Side-chain changes in a minibinder against a Siccibacter ATP-binding protein

The target was an ATP-binding protein from Siccibacter, or possibly one domain of it, and the site was a mostly helical patch of its surface.

Target sequence: MSDTLHPHRMTLPSDLNSLSPLGMALRDYVAPLGVAESWIYPLDLALCEAAANVILHGYPTRRDASFEVVFSQQHNAVSVTLVDNGIPIPADKIPPAEPEETLPLDAVMIDGRGLYLIYRCVDEVRYWQSEQGNHLMLTRRLPP

Starting 76-residue minibinder: MSARRRRFVRAADRLFRLLRGSGDRRIRRRASRSRRRARSLSMPERFLVLRRLAFVFDTKATDPFMEIREIYYEPD

Predicted starting complex, target first:
Amino acid sequence: MSDTLHPHRMTLPSDLNSLSPLGMALRDYVAPLGVAESWIYPLDLALCEAAANVILHGYPTRRDASFEVVFSQQHNAVSVTLVDNGIPIPADKIPPAEPEETLPLDAVMIDGRGLYLIYRCVDEVRYWQSEQGNHLMLTRRLPP
Amino acid sequence: MSARRRRFVRAADRLFRLLRGSGDRRIRRRASRSRRRARSLSMPERFLVLRRLAFVFDTKATDPFMEIREIYYEPD
Repeated sequence: MSDTLHPHRMTLPSDLNSLSPLGMALRDYVAPLGVAESWIYPLDLALCEAAANVILHGYPTRRDASFEVVFSQQHNAVSVTLVDNGIPIPADKIPPAEPEETLPLDAVMIDGRGLYLIYRCVDEVRYWQSEQGNHLMLTRRLPP
Repeated sequence: MSARRRRFVRAADRLFRLLRGSGDRRIRRRASRSRRRARSLSMPERFLVLRRLAFVFDTKATDPFMEIREIYYEPD
């Protein structure tokens, strides 16, 4: 079947109060798929960490800025793409370093941009720049 | 402080107490540090910290975290 969800786009102010409507929008988008909260939560966490990165680091002195969110579905995965025109994530922080030890709790919590956590929560992370701005795409595969 | 914010703070304190009761010393220390840092944060920032903790310590299905999430997403 080719019954995938149509893409959904929204724009949000560069303001931490946008994180609540963002999480609700994700849940509204995936609701027809019938996925459990245990599937949604890692994607929601990664998305909110990514959005907080844009808000706090992409636009540190501009409070009238905004960013775009694009929800989309492929056959067996959901993708959420953040588009912003702020300061890009530095190239030396992407991808984040893997801890060399067993998963130390502090390594997850030390990352000031949440990048390690984002990479741990989803199946694929892509980051690129274009004429439309910085693009961060987070992809999580649907359960079987 | 609004009623919703007070409920959020109380539910967050229950999660911190759960984590501080862990047999794992690393979990207890991290929970205490995160609680102290969270005191000065806005509600959205606090929720980011709490989600991060719930994911790292695999407590996202606990009664306190479920309550935190429900309060956070309440319409107002």

All structures and effects on binding described here were computed, and none has been tested experimentally. Each round altered the parent sequence, meaning the best design up to that point. Substitutions are always in the binder, and the contact partners named are the target's.

Round 1. K60A shortened a loop lysine in the starting design, which had no reliable modeled position on the target. Next to that design, the variant was predicted to bind better. Ala60 rested against the target's Tyr41, perhaps fitting beside the ring more easily than a long, charged chain. K60A entered the parent sequence.

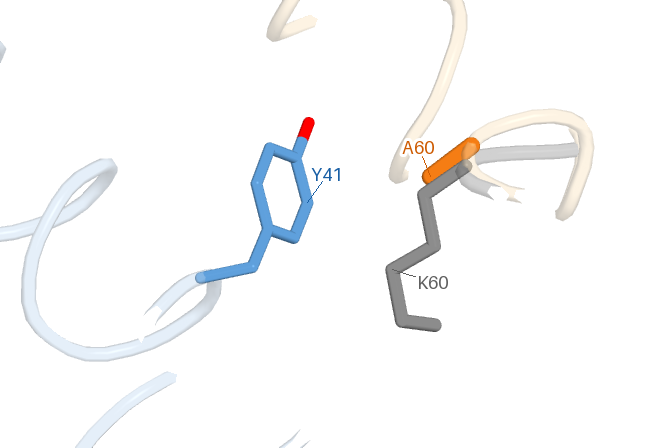
K60A beside target Tyr41, with the old side chain in gray, the new one in orange and target residues in blue. The close-ups each come from a single predicted structure, whose polar contacts are dashed; the text goes by what most predictions agree on, which may be fewer bonds.

Round 2. Y72F removed the hydroxyl from a helix 4 tyrosine that touched the target's Ser20. The computed outcome was a greatly destabilized complex, and the change was dropped. The variant could not be placed reliably, leaving no contacts to explain the loss.

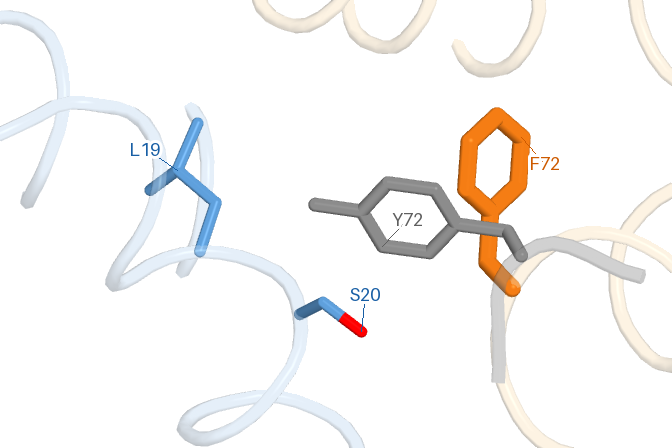
Y72F with target Leu19 and Ser20.

Round 3. Y73L replaced the neighboring tyrosine, which lay against the target's Ser20, Gly23 and Met24. Benchmarked against the parent sequence, it ranked far lower for predicted binding and was discarded. Again no dependable arrangement emerged, suggesting that this parent's modeled interface was easily upset.

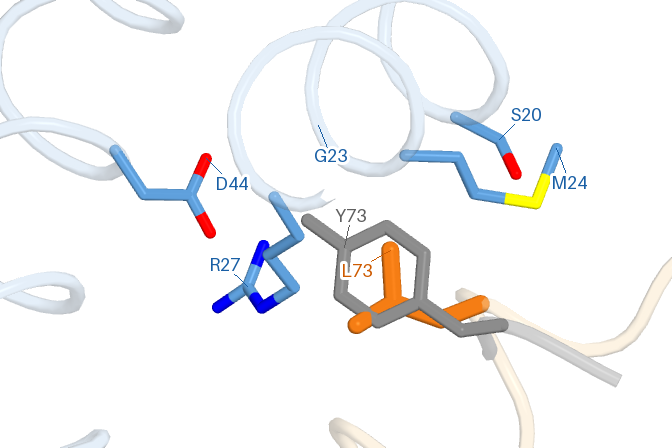
Y73L with target Ser20, Gly23, Met24 and Arg27.

Round 4. R51A trimmed a helix 3 arginine that formed a salt bridge with the target's Asp44, touched Tyr41 and Cys48, and hydrogen-bonded to Tyr41 through its backbone. The predicted verdict was improved binding. Ala51 kept both Tyr41 interactions, while binder Val56 reached Met109 and binder Tyr72 gained a backbone hydrogen bond to Ser20. A smaller side chain may have let the helices settle, outweighing the lost salt bridge. R51A was kept.

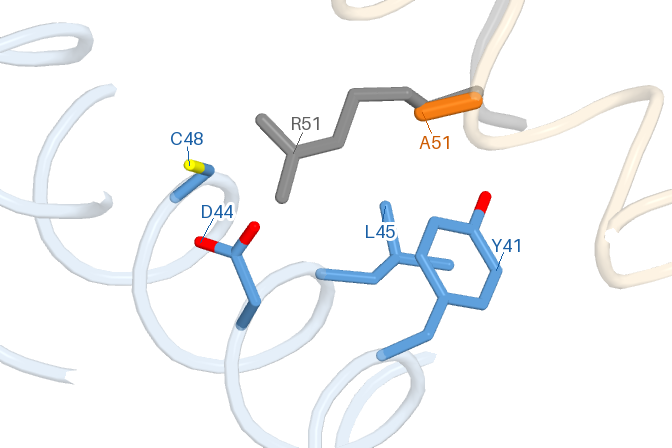
R51A with target Tyr41, Asp44 and Cys48.

Round 5. E45P and A51I changed two helix 3 residues, which touched the target's Leu16 and Tyr41, respectively. The pair was predicted to weaken binding severely and was rejected. No trustworthy complex was obtained. Proline can disturb a helix and branched isoleucine could crowd Tyr41, but their effects were not separated.

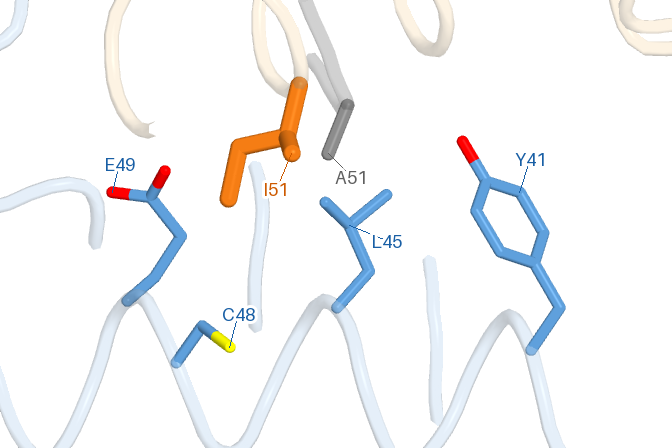
A51I with target Tyr41, Leu45, Cys48 and Glu49.

Round 6. Y73L was tried on the updated parent sequence, where Tyr73 touched the target's Ser20, Gly23, Met24 and Arg27 and hydrogen-bonded to Asp44. Checked in silico, it looked about even and was not adopted. Leu73 retained Gly23, Met24 and Arg27; binder Tyr72 gained Leu19, while Val56 lost Met109. The contrast with round 3 suggested that tolerance for leucine depended on the rest of the binder.

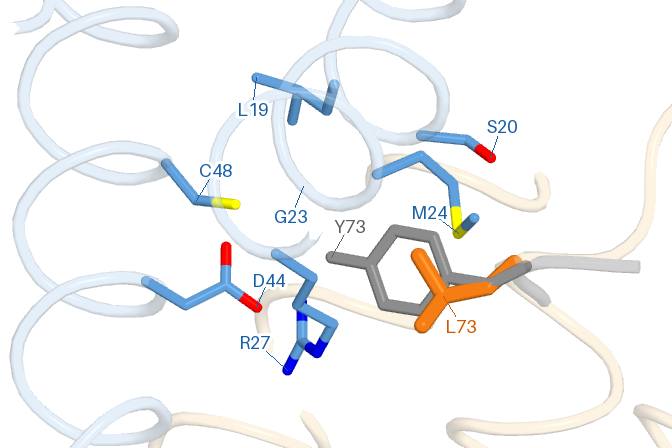
Y73L with target Gly23, Met24, Arg27 and Asp44.

Round 7. R30Y and R37M replaced two helix 2 arginines. Arg30 formed a salt bridge with the target's Asp106 and touched Met109, while Arg37 only grazed Asp111. Next to the parent sequence, the variant was expected to bind worse, so it was set aside. Tyr30 lay against Leu105 and Met109 and hydrogen-bonded to Asp106; Met37 found no lasting partner. These contacts did not reveal which substitution was responsible.

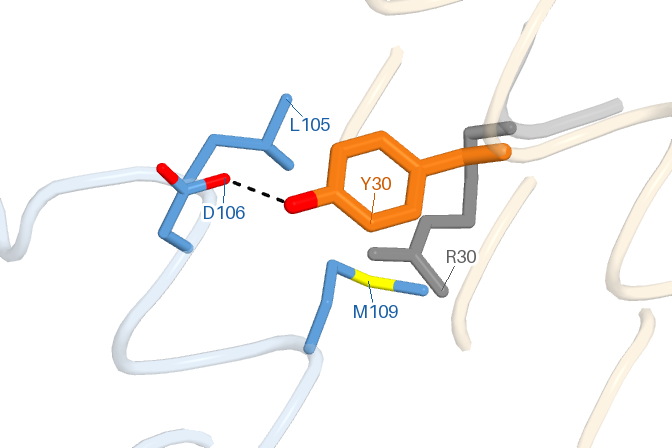
R30Y with target Leu105, Asp106 and Met109.

Round 8. R30L alone replaced the same arginine that paired with the target's Asp106 and touched Met109. The modeled outcome was a more stable complex. Leu30 nestled against Leu105, Met109 and Ile110, a nonpolar cluster that plausibly suited it. Binder Arg33 took over the Asp106 salt bridge and touched Ile110, and Arg37 hydrogen-bonded to the Ile110 backbone. R30L was carried forward.

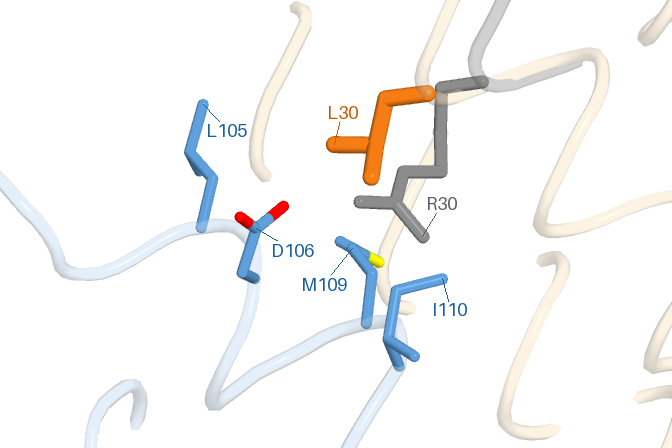
R30L with target Leu105, Asp106, Met109 and Ile110.

Round 9. R69Y replaced a helix 4 arginine that formed a salt bridge with the target's Glu37 but sat near the like-charged Arg27. Against the parent sequence, it ranked lower for computed binding, and Arg69 stayed. Tyr69 hydrogen-bonded to Arg27, Glu37 and Asp44 and touched Tyr41. The charge pairing with Glu37 was apparently worth more than these neutral interactions.

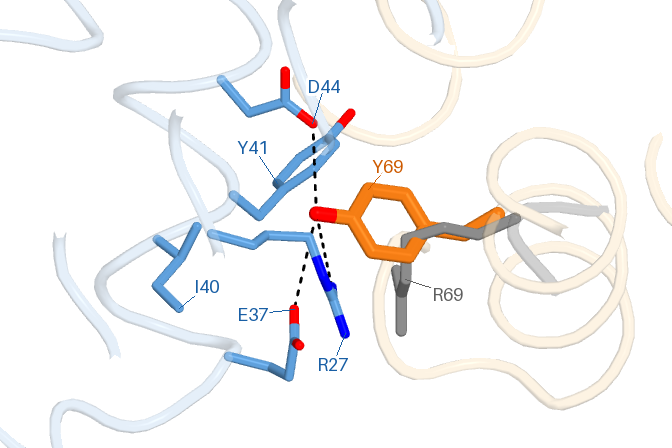
R69Y with target Arg27, Glu37, Tyr41 and Asp44.

Round 10. A51P replaced the alanine that touched the target's Tyr41 and bonded to it through the backbone. The verdict was sharply reduced predicted binding, and Ala51 stayed. The model yielded no reliable placement. Proline lacks a backbone amide hydrogen and probably distorted helix 3 where it met Tyr41.

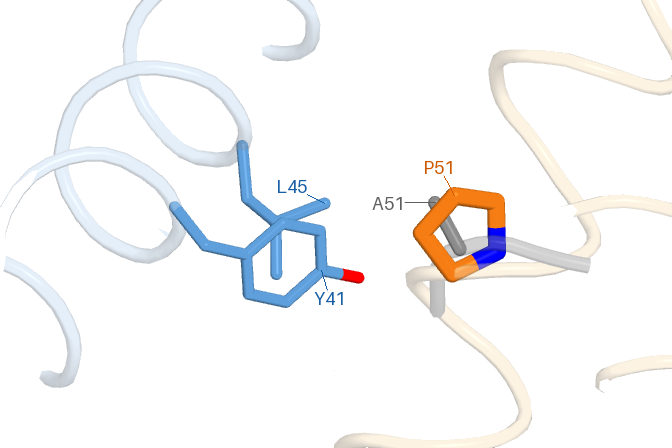
A51P with target Tyr41 and Leu45.

Round 11. V49L in helix 3 and E70A in helix 4 changed residues with no persistent target contacts. Together they were predicted to improve binding, and both joined the parent sequence. The longer Leu49 reached the target's Met109, Ala70 still had no partner, and binder Arg37 lost its hydrogen bond to Ile110. Added nonpolar contact may have helped, though neither substitution was tested alone.

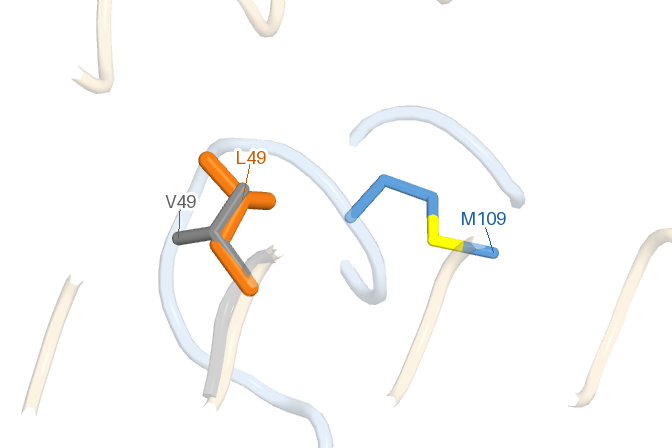
V49L with target Met109.

Round 12. R26K, R33Q, F55Y and F65Y came together. Arg26 brushed the target's Leu105, Arg33 engaged Asp106 and Ile110, Phe55 lay among Tyr41, Pro42, Leu45, Arg120 and Cys121, and Phe65 touched Tyr41. In silico, the set looked like a downgrade and was dropped. Lys26 and Gln33 had no stable partners. Both new tyrosines touched Tyr41, and Tyr55 added hydrogen bonds to Tyr41 and the Arg120 backbone, but binder Leu49 and Arg52 lost Met109. Those losses, along with the Asp106 salt bridge, may have outweighed the new bonds.

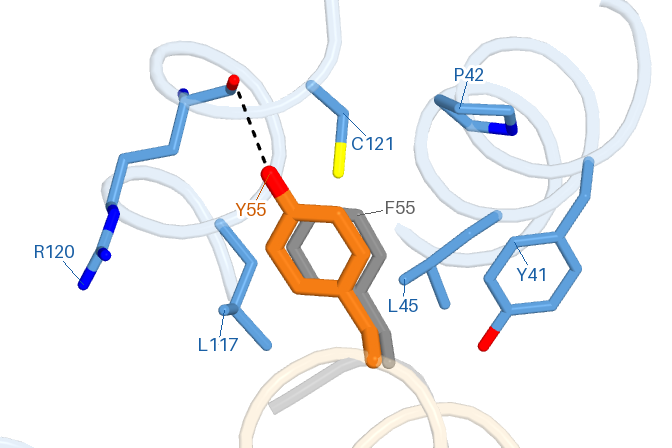
F55Y with target Tyr41, Leu45, Leu117, Arg120 and Cys121.

Round 13. L49V, F55L, Y72T and Y73W replaced residues whose target partners included Met109, Tyr41, Ser20 and Asp44, respectively. Next to the parent sequence, the variant was predicted to bind worse and was not kept. The binder shifted position. Val49 lost Met109, Leu55 touched Leu45, Leu117 and Cys121 but not Tyr41, and Thr72 kept only a backbone bond to Ser20. Trp73 held its helical patch but lost Asp44. Smaller side chains possibly filled the interface less well, but no single cause could be assigned.

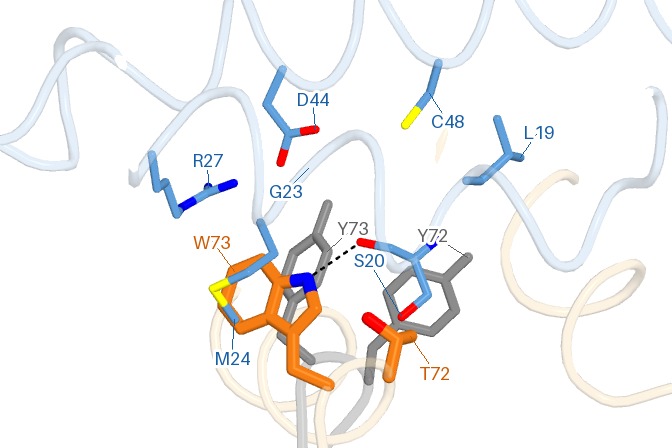
Y73W and Y72T with target Ser20, Gly23, Met24, Arg27 and Asp44.

Round 14. R37K, A51S, Y72F and Y73L were combined. Arg37 skimmed the target's Ile110, Ala51 engaged Tyr41, Tyr72 touched and hydrogen-bonded to Ser20, and Tyr73 spanned Ser20 to Arg27 while bonding to Asp44. The computed outcome was a stabilized complex, and all four were adopted. Lys37 leaned on Ile110, Ser51 preserved the backbone bond to Tyr41, Phe72 covered Leu19 and Ser20, and Leu73 covered Gly23, Met24 and Arg27. Binder Pro44 and Phe57 gained Asn17 and Leu105, and Phe55 gained a backbone bond to Tyr41, although Leu49 lost Met109. The credit belonged to the set, but the hydroxyls at 72 and 73 were evidently dispensable in this context.

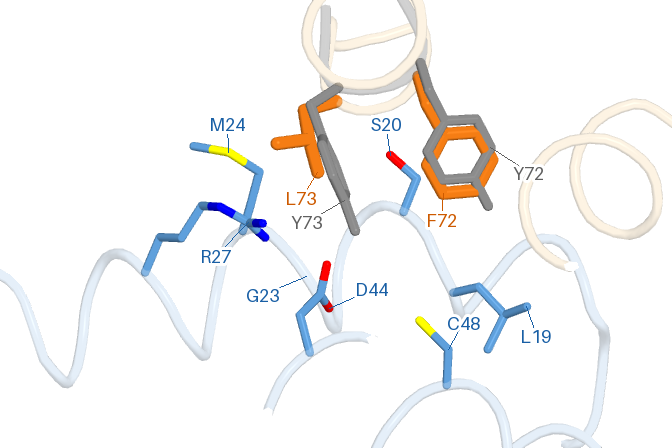
Y73L and Y72F with target Leu19, Ser20, Gly23, Met24 and Arg27.

Round 15. R4Q neutralized a helix 1 arginine in marginal contact with the target's Ser20. Benchmarked against the parent sequence, it ranked lower for predicted binding and was discarded. Gln4 made no consistent contact, and binder Arg26 gained Leu103. These small changes did not explain the decline.

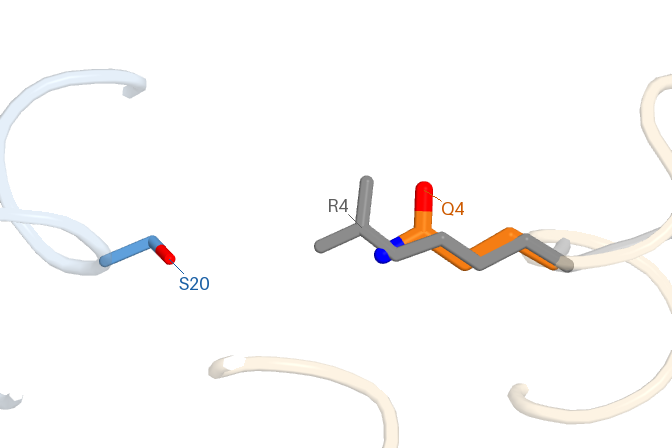
R4Q with target Ser20.

Round 16. L73I swapped in an isomer of the leucine lying against the target's Gly23, Met24 and Arg27. The modeled verdict was reduced binding, so Leu73 remained. Ile73 only brushed Ser20 and Met24, and binder Phe55 regained Pro42 but lost its backbone bond to Tyr41. Branching next to the backbone probably kept isoleucine from reaching across this patch as leucine and the aromatic residues had.

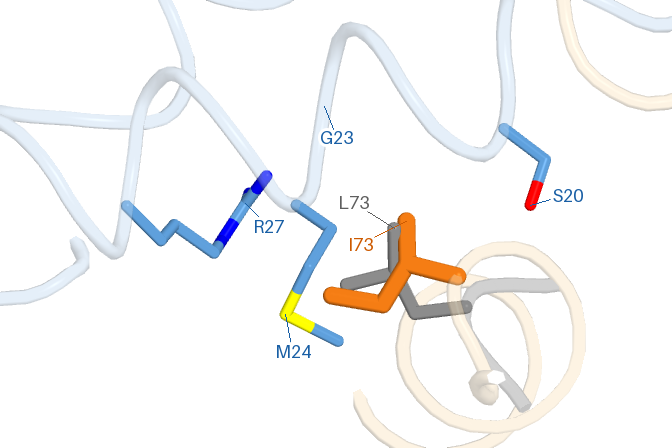
L73I with target Ser20, Gly23, Met24 and Arg27.

Round 17. L48Y and R52L altered helix 3, where Leu48 touched the target's Cys48 and Glu49, and Arg52 touched Leu117 and formed a salt bridge with Glu49. The pair was predicted to weaken binding greatly and was rejected. The binder no longer docked convincingly. Extra bulk at 48, the lost charge at 52, or both could have been responsible.

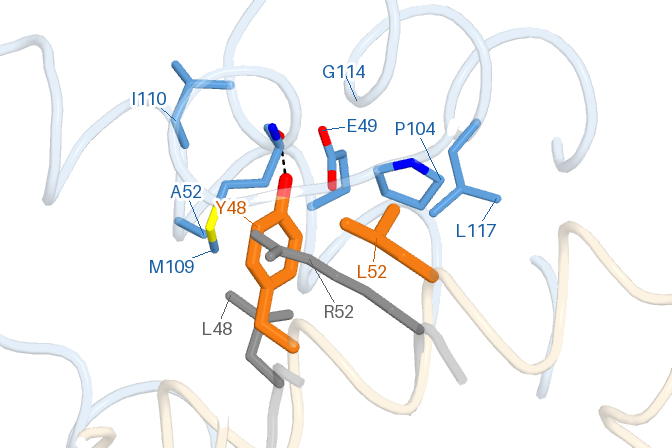
R52L and L48Y with target Glu49, Ala52, Met109 and Leu117.

Round 18. E45Y, R52W, L53I and F65L were introduced together. Glu45 touched the target's Leu16, Arg52 paired with Glu49, Leu53 had no regular partner, and Phe65 touched Tyr41. Checked in silico, the set looked like a major downgrade and was dropped. No credible placement remained. As in round 17, Arg52 was gone, which implicated its salt bridge without isolating it.

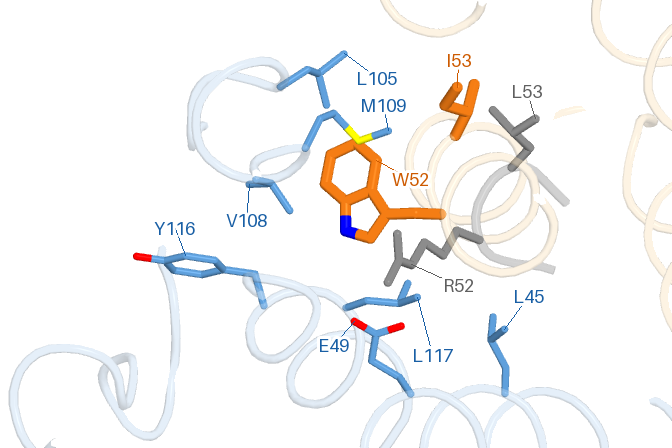
R52W and L53I with target Leu45, Glu49, Met109 and Leu117.

The best design was the one from round 14, differing from the start by R30L, R37K, V49L, R51S, K60A, E70A, Y72F and Y73L. It was predicted to bind far better than the starting design, with a confidently modeled interface.

Final sequence: MSARRRRFVRAADRLFRLLRGSGDRRIRRLASRSRRKARSLSMPERFLLLSRLAFVFDTAATDPFMEIRAIFLEPD

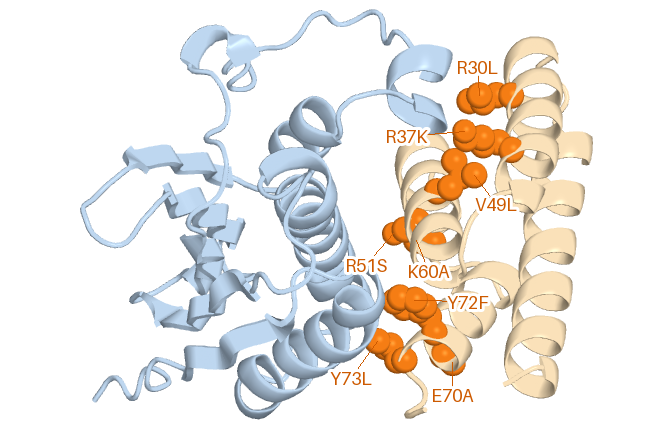
The whole final complex, with the target in pale blue, the binder in pale orange and side chains that differ from the start as orange spheres.

The predictions favored a binder that surrounded the target's Tyr41 with a small residue at 51 (alanine or serine), alanine at 60 and phenylalanines at 55 and 65, with Phe55 also reaching Leu45, Leu117 and Cys121. They favored leucine at 30 against the target's Leu105 and Met109, and Leu48 against its Cys48. On the helix running through the target's Ser20, they favored phenylalanine at 72 and leucine at 73, though only alongside other substitutions. Binder Arg69 and, less certainly, Arg52 were worth keeping opposite the target's Glu37 and Glu49.

The predictions argued against proline at 51, isoleucine at 73, glutamine at 4 and tyrosine at 69. Combinations that replaced Glu45 or Arg52 also fared very poorly. Overall, modeled binding seemed to depend more on well-fitted nonpolar side chains and selected charge pairs than on additional hydrogen bonds.